# Mutating a minibinder against a CheW-like protein

The target, a CheW-like domain-containing protein from Halieaceae: MSTDAFQTLRALSQQVIDFAAPVPATQELIQNWHGAAFDVLGTRCVISADETRMIVDLGDTIPLPGVKHWVRGLANVGGRVVAISDLTSFLSGGAKTSGGKQALIVNGRGIHTGLMIEQSYGGVRLSTEQLRTDIQVADELQPYISGVFSTNDGDYALFDTSKLLIDANFTEASVITSS

The starting minibinder, 65 residues long: SDYEGLSDEELKEKAREEMEEVFRAIEEKLGFDTKKYREEFERELDKDGKREWAGILKLLFQREN

The predicted pose of the binder on its target:
Amino acid sequence: MSTDAFQTLRALSQQVIDFAAPVPATQELIQNWHGAAFDVLGTRCVISADETRMIVDLGDTIPLPGVKHWVRGLANVGGRVVAISDLTSFLSGGAKTSGGKQALIVNGRGIHTGLMIEQSYGGVRLSTEQLRTDIQVADELQPYISGVFSTNDGDYALFDTSKLLIDANFTEASVITSS
Amino acid sequence: SDYEGLSDEELKEKAREEMEEVFRAIEEKLGFDTKKYREEFERELDKDGKREWAGILKLLFQREN
Repeated sequence: MSTDAFQTLRALSQQVIDFAAPVPATQELIQNWHGAAFDVLGTRCVISADETRMIVDLGDTIPLPGVKHWVRGLANVGGRVVAISDLTSFLSGGAKTSGGKQALIVNGRGIHTGLMIEQSYGGVRLSTEQLRTDIQVADELQPYISGVFSTNDGDYALFDTSKLLIDANFTEASVITSS
Repeated sequence: SDYEGLSDEELKEKAREEMEEVFRAIEEKLGFDTKKYREEFERELDKDGKREWAGILKLLFQREN
């Protein structure tokens, strides 16, 4: 049985329990979007399960010479050497840091890297019907946000790593350049 | 800058010194053999001097494998 099928059965079981309470019939949204919730730059965000394989607690990091301030260094993640960047520091121009040890491990555009975040809230299921493109987020985040899920539990900014991984401000991590 | 006035070979040697500490730390603190990383570093360093060792750091440790 796939993980998705198991999670669906558990969700249905919870709905049966909740529905047995004396609550009026609700309009059920189809929870067809899956991802992970986290905080960065004081903002609640989500990332698609397609863009991240894991969130990890970092161990020791090895500093790198000649890199931007938001590059934390190298770490052992799942038996691989992975470059780690502090996403809060990158977005804030160095004014803030993530403050923790948690990182999203992302893949895309030939890049496998870790992004330190402020806090993780684990897996989340949302409805694409809740996704709005007319809600503004903080200016520092806006270039990397493809929409905002507007839900009864609050707003979740949809962080699109493809926008980050093509941004020269992020991908050019060296402070040392030849001409 | 710190690299102004250095010859190409002086820039390469400075890059080697800085990266040696990194490779030793990878071995000692992260527990990885660095032979392949050191070989790739030298190959890239020969192509483009100082700028390439910074690009090598990004290439070696952000590549999807």

The site combines a nonpolar loop (target Ile62, Leu64 and Pro65) with strand residues that include target Leu74, Asn76 and Val81. The binder lays its first helix along this surface, with further contacts from its other helices. Its C-terminal tail forms backbone hydrogen bonds with target Gly110 and His112.

All structures and binding outcomes here are computed, not measured. Each round mutates the best design so far, called the parent sequence, and is judged against it.

## Round 1: Val22Trp

Binder Val22, in the first helix, rests against target Leu64 and Pro65. With tryptophan here, predicted affinity falls sharply, and the mutation is discarded. The variant has no reliable placement on the target, probably because the indole ring is too large for the space valine occupies.

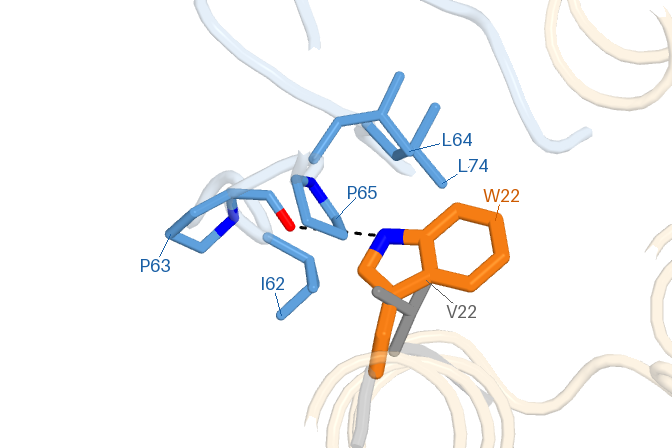
Val22Trp, with the old side chain in gray, the new one in orange, and target Ile62, Pro63, Leu64, Pro65 and Leu74 in blue. In every panel, a dashed line is a polar contact in that particular model; a bond that most other predictions lack is treated as absent in the text.

## Round 2: Tyr3Leu/Lys50Asn/Gln62Met

All three positions lie in binder loops. Tyr3 touches target Ile176, Lys50 has no lasting partner, and Gln62 meets target Ile111 while pairing its backbone with target His112. Predicted affinity is essentially unchanged, so the parent sequence stays.

Leu3 shifts to target Thr177, while Met62 keeps the backbone bond and adds target Thr113 and Phe170. Binder Leu30 loses target Asn76, so gains and losses may cancel.

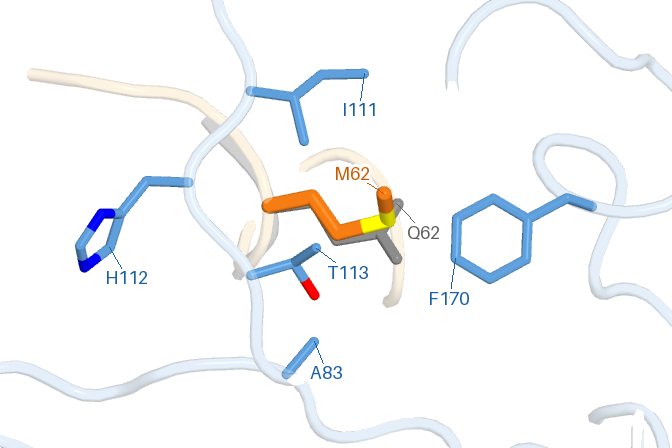
Gln62Met beside target Ala83, Ile111, His112, Thr113 and Phe170.

## Round 3: Ile26Tyr/Phe32His/Arg51Gln

Ile26, in the binder's first helix, contacts target Leu74. In the binder's loops, Phe32 covers target Asn76 and Gly79 through Val81, and Arg51 hydrogen-bonds to target Ser178. A steep fall in predicted affinity rules out the combination. No dependable complex emerges. Tyrosine may crowd the helix face, but its effect cannot be separated from the others.

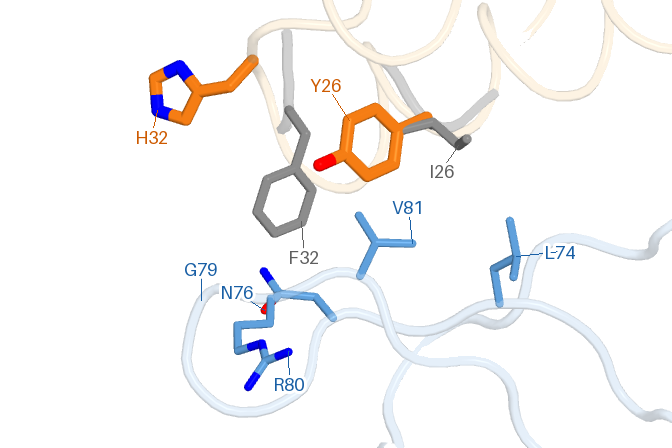
Phe32His and Ile26Tyr, with the variant overlaid on the parent's pose, near target Leu74, Asn76 and Val81.

## Round 4: Val22Gln/Phe32Val

Binder Val22 faces target Leu64 and Pro65, while binder Phe32 lies over target Asn76 and Val81. Predicted affinity falls heavily, and the pair is dropped. The binding geometry becomes uncertain. Burying a polar amide against a nonpolar loop could be costly, although this round alone cannot assign the loss.

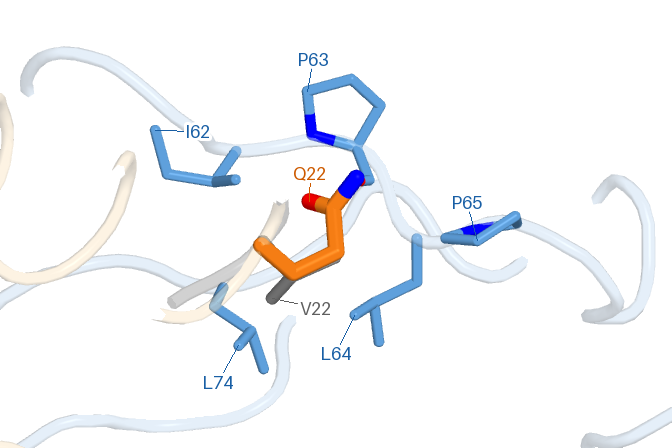
Val22Gln facing target Ile62, Leu64, Pro65 and Leu74.

## Round 5: Tyr37Glu

From the binder's second helix, Tyr37 leans on target Val81. Glutamate makes predicted affinity fall, so tyrosine stays. Glu37 has no persistent target contact, and a new one between binder Met19 and target Pro65 does not compensate. A carboxylate is probably a poor substitute for an aromatic ring beside valine.

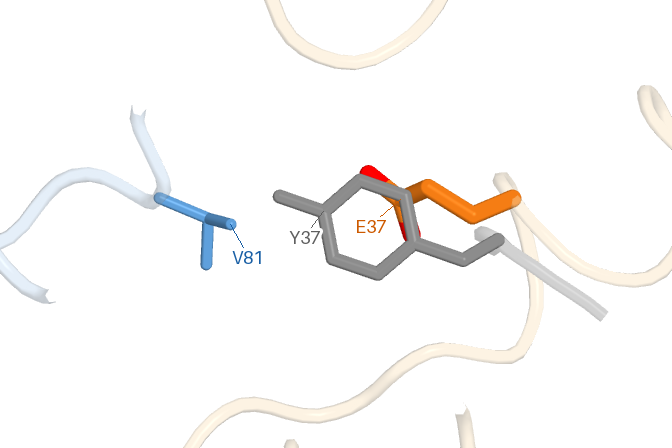
Tyr37Glu with target Val81.

## Round 6: Glu18Phe/Leu30Ile

In the binder's first helix, Glu18 touches target Pro65, and Leu30 fits against target Ile62, Ala75 and Asn76. Predicted affinity falls far below that of the parent sequence, which is retained. The variant cannot be placed with confidence. Either phenylalanine's bulk or isoleucine's branching close to the backbone could unseat the helix.

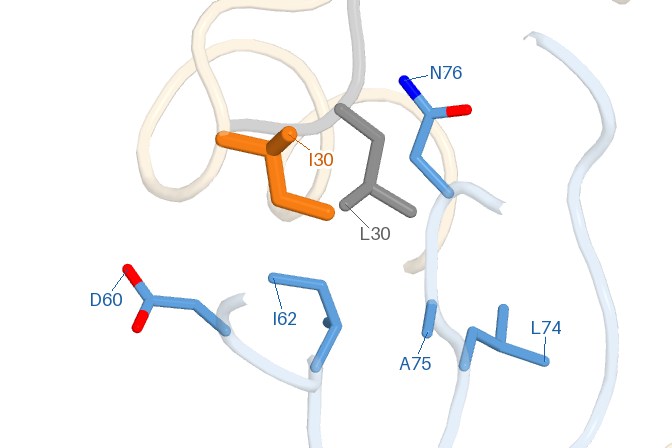
Leu30Ile among target Asp60, Ile62, Leu74, Ala75 and Asn76.

## Round 7: Glu18Leu

Binder Glu18, the neighbor of target Pro65, now changes alone. Predicted affinity falls, and leucine is not adopted. Leu18 still touches the proline, but binder Leu30 loses target Asn76. The extra hydrophobicity finds no new partner and may shift the helix slightly.

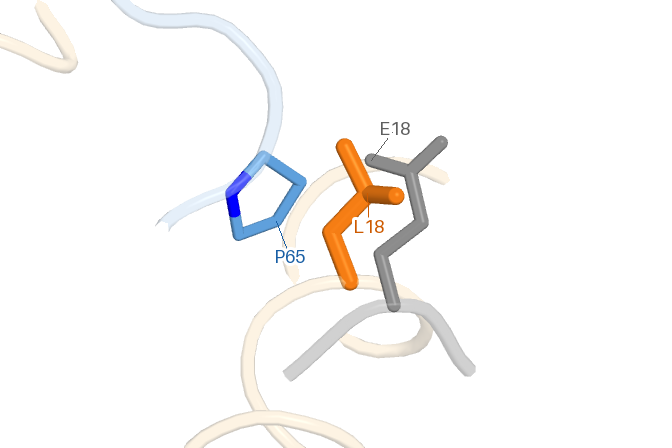
Glu18Leu next to target Pro65.

## Round 8: Phe32Val

In the loop after the binder's first helix, Phe32 spans target Asn76, Gly79, Arg80 and Val81. Predicted affinity rises with valine, and this variant becomes the parent sequence.

Val32 retains target Val81, and binder Ala54 gains target Ser174. A compact side chain may let the binder settle better despite touching less locally. The result also points to Val22Gln as the likely liability in round 4.

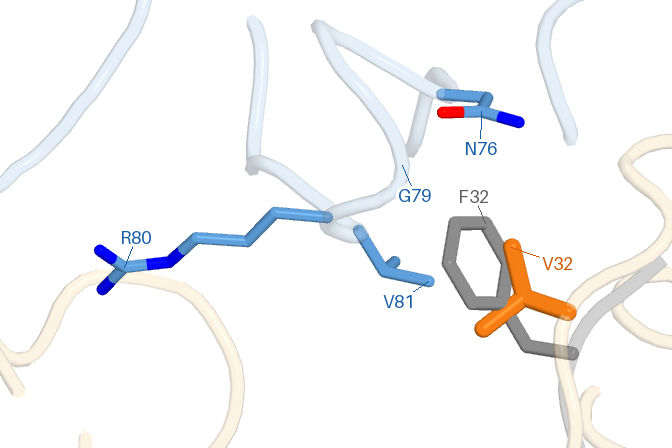
Phe32Val against target Asn76, Gly79, Arg80 and Val81.

## Round 9: Lys50Asp/Phe61Leu/Glu64Thr

Binder Lys50 grazes target Ser178 and Ser179. Phe61, in the third helix, sits on target Leu74 and Val81 and shares a backbone hydrogen bond with target Ala83. In the tail, Glu64 bonds likewise to target Gly110. Together the mutations bring a fall in predicted affinity and are set aside.

Leu61 only brushes target His112, and Thr64 only skims target Arg80. Losing the aromatic packing and both backbone bonds probably loosens this end of the binder, though no single mutation is isolated.

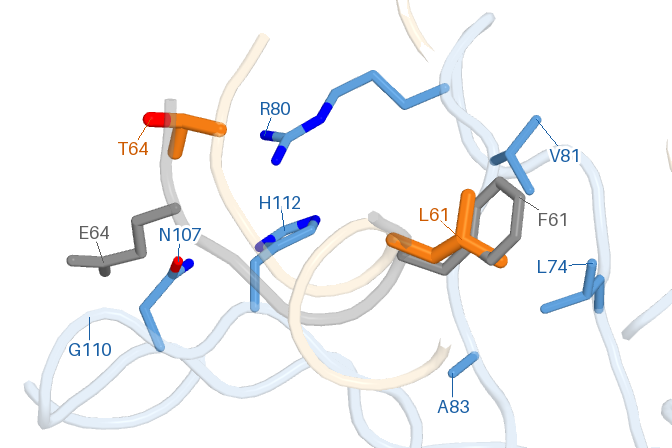
Phe61Leu and Glu64Thr near target Leu74, Arg80, Val81, Ala83, Gly110 and His112.

## Round 10: Lys58Leu

Lys58, in the binder's third helix, donates a hydrogen bond to the backbone of target Thr171. Predicted affinity holds about level with leucine, and the parent sequence keeps lysine. Leu58 instead contacts target Val67 and Ala173, apparently trading a polar interaction for nonpolar packing of similar worth.

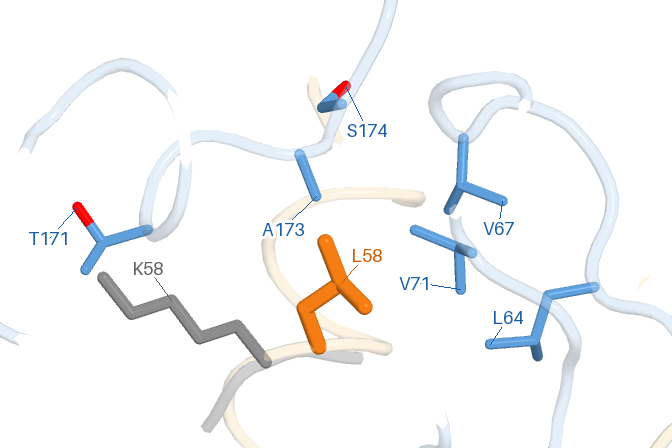
Lys58Leu with target Val67, Thr171, Ala173 and their neighbors.

## Round 11: Ala25Lys/Ile26Val

On the binder's first helix, Ala25 meets target Ile62, and Ile26 meets target Leu74 and Val81. The pair leaves predicted affinity much the same and is not carried forward. Lys25 still contacts target Ile62, plausibly through its hydrocarbon stem. The shorter Val26 only lightly reaches all three target residues, suggesting that a small loss of bulk is tolerated.

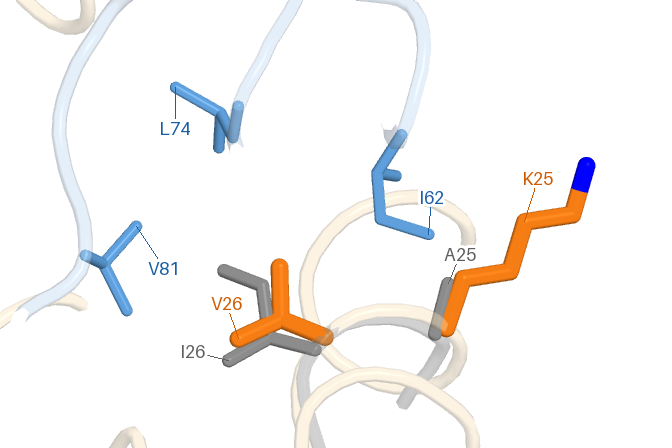
Ile26Val and Ala25Lys opposite target Ile62, Leu74 and Val81.

## Round 12: Lys29Ile/Glu64Leu

Binder Lys29, in the first helix, lies against target Ile62. Binder Glu64 pairs its backbone with target Gly110 and also touches target Ile111 and His112. Predicted affinity falls steeply, leaving the parent sequence in place.

Ile29 now meets target Asp60, and Leu64 has no stable partner. Binder Ala54, Lys58 and Asn65 pick up target Gly66, Ala173 and Arg80, respectively. This suggests a shifted binder whose tail has lost its original attachment, which either mutation could cause.

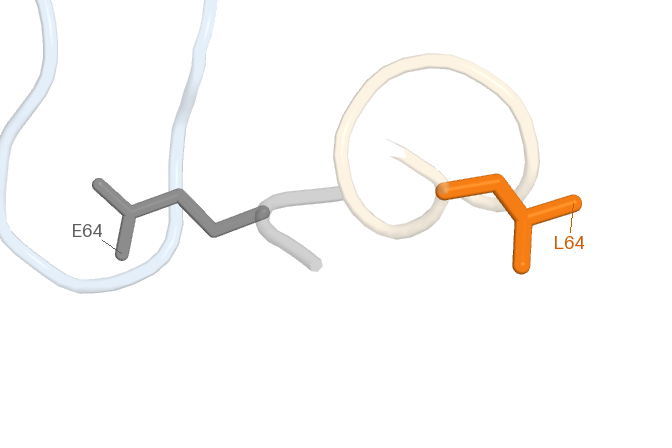
Glu64Leu, with the old binder overlaid on the new pose and no target residue near enough to draw.

## Round 13: Glu18Gln/Ile26Lys/Lys50Tyr

Binder Glu18 contacts target Pro65, Ile26 covers target Leu74 and Val81, and Lys50 just reaches target Ser178 and Ser179. The fall in predicted affinity is large, and none of the mutations is kept. No trustworthy arrangement is found. A lysine charge against nonpolar strand residues is a plausible cause, though the other changes may contribute.

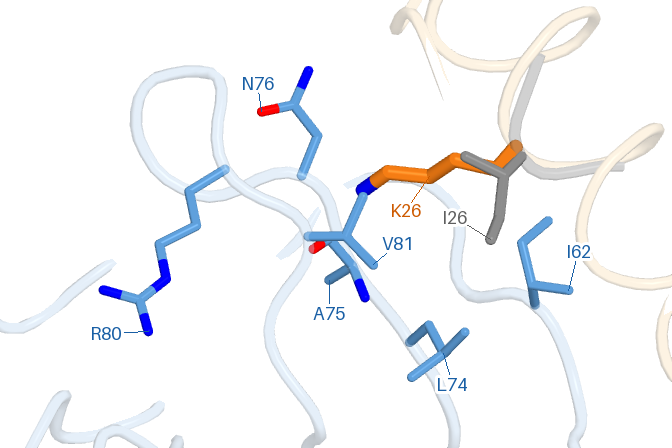
Ile26Lys, with the variant superimposed on the parent's pose, near target Ile62, Leu74 and Val81.

## Round 14: Asp2Pro/Ala25Lys/Glu52Ser

Binder Asp2 has no regular target contact, and Ala25 touches target Ile62. Glu52, in a binder loop, rests on target Ile176 close to the like charge of target Glu172. Predicted affinity rises, and all three mutations enter the parent sequence.

Lys25 keeps target Ile62, Pro2 and Ser52 make no lasting contacts, and binder Leu57 loses target Leu64. Relief of charge repulsion is a reasonable explanation, but Glu52Ser is not tested alone.

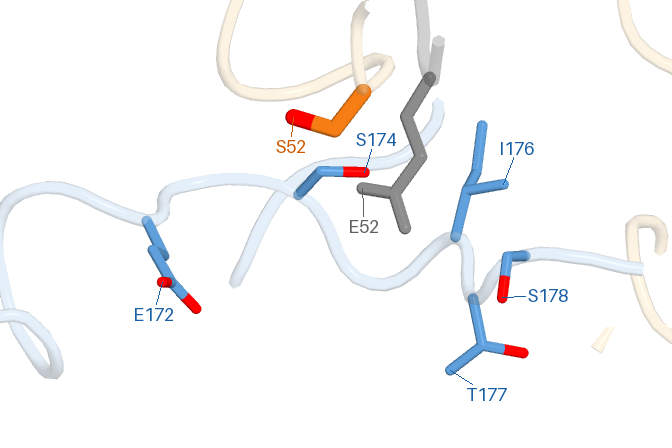
Glu52Ser beside target Glu172, Ser174, Ile176, Thr177 and Ser178.

## Round 15: Ile26Val/Leu59Lys

Binder Ile26 lies on target Leu74 and Val81, whereas Leu59, in the third helix, has no consistent target partner. With both changed, predicted affinity rises, giving a new parent sequence.

Val26 now contacts target Ile62, and Lys59 stays off the interface. Binder Met19 gains target Leu64 and Pro65, and binder Trp53 gains target Gly66, while binder Ala54 loses target Ser174. The helices may sit better against the target loop. Because Ile26Val was part of a neutral pair in round 11, the gain may depend on Lys59 or the changed background.

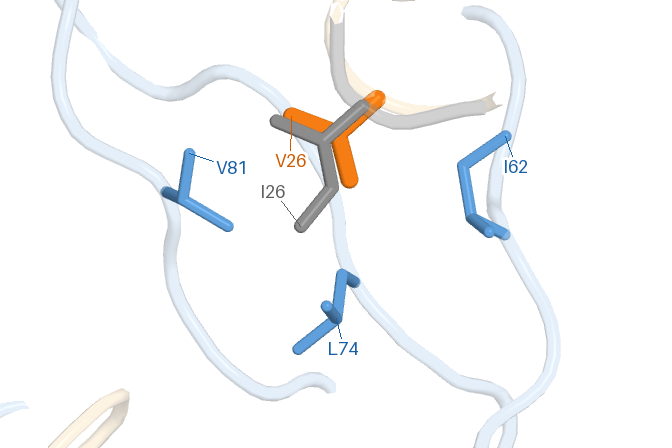
Ile26Val with target Ile62, Leu74 and Val81.

## Round 16: Val32Leu/Arg63His/Glu64His

Binder Val32 touches target Asn76 and Val81. In the tail, Arg63 makes a backbone hydrogen bond to target Arg80, and Glu64 bonds to target Gly110 through both backbone and side chain. Predicted affinity falls, so the parent sequence stands.

Leu32 adds target Gly79, and His63 bonds to target Gly110 instead. His64 keeps only the backbone bond and touches target His112. Binder Phe61 and Gln62 lose hydrogen bonds to target Ala83 and Thr113, respectively. Disturbing this network probably outweighs the added packing.

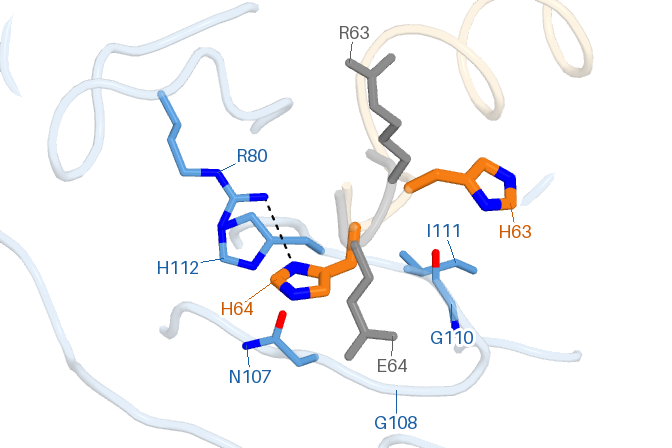
Glu64His and Arg63His near target Arg80, Gly110, Ile111 and His112.

## The final design

The best design comes from round 15 and carries Asp2Pro/Ala25Lys/Ile26Val/Phe32Val/Glu52Ser/Leu59Lys. Its predicted affinity is far above that of the start, and its interface is modelled with confidence.

Its sequence: SPYEGLSDEELKEKAREEMEEVFRKVEEKLGVDTKKYREEFERELDKDGKRSWAGILKKLFQREN

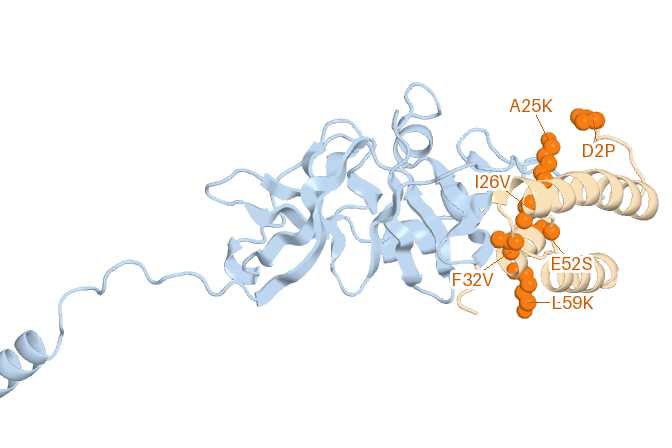
The whole final complex, with the target in pale blue, the binder in pale orange and the side chains that differ from the start as orange spheres.

## What this target wants from a binder

The predictions favor moderately sized nonpolar groups facing target Ile62, Leu64 and Pro65. Binder Met19, Val26, Leu30 and Leu57 provide them, probably helped by the stems of Lys25 and Lys29. Valine is preferred at binder positions 22 and 32, and glutamate over leucine at 18.

Aromatic residues carry much of the remaining modelled interface: binder Tyr37 on target Val81, Phe61 on target Leu74 and Val81, and Trp53 on target Gly66 and Ile176. The favored design also keeps binder residues 61 through 64 hydrogen-bonded through their backbone to target Ala83, His112, Arg80 and Gly110, with glutamate at position 64.

The predictions argue against bulky or polar side chains at binder position 22 and glutamate at 37. Less directly, since the evidence comes from combined mutations, they discourage large or charged residues at 26, changes that displace the tail, and a negative charge near target Glu172.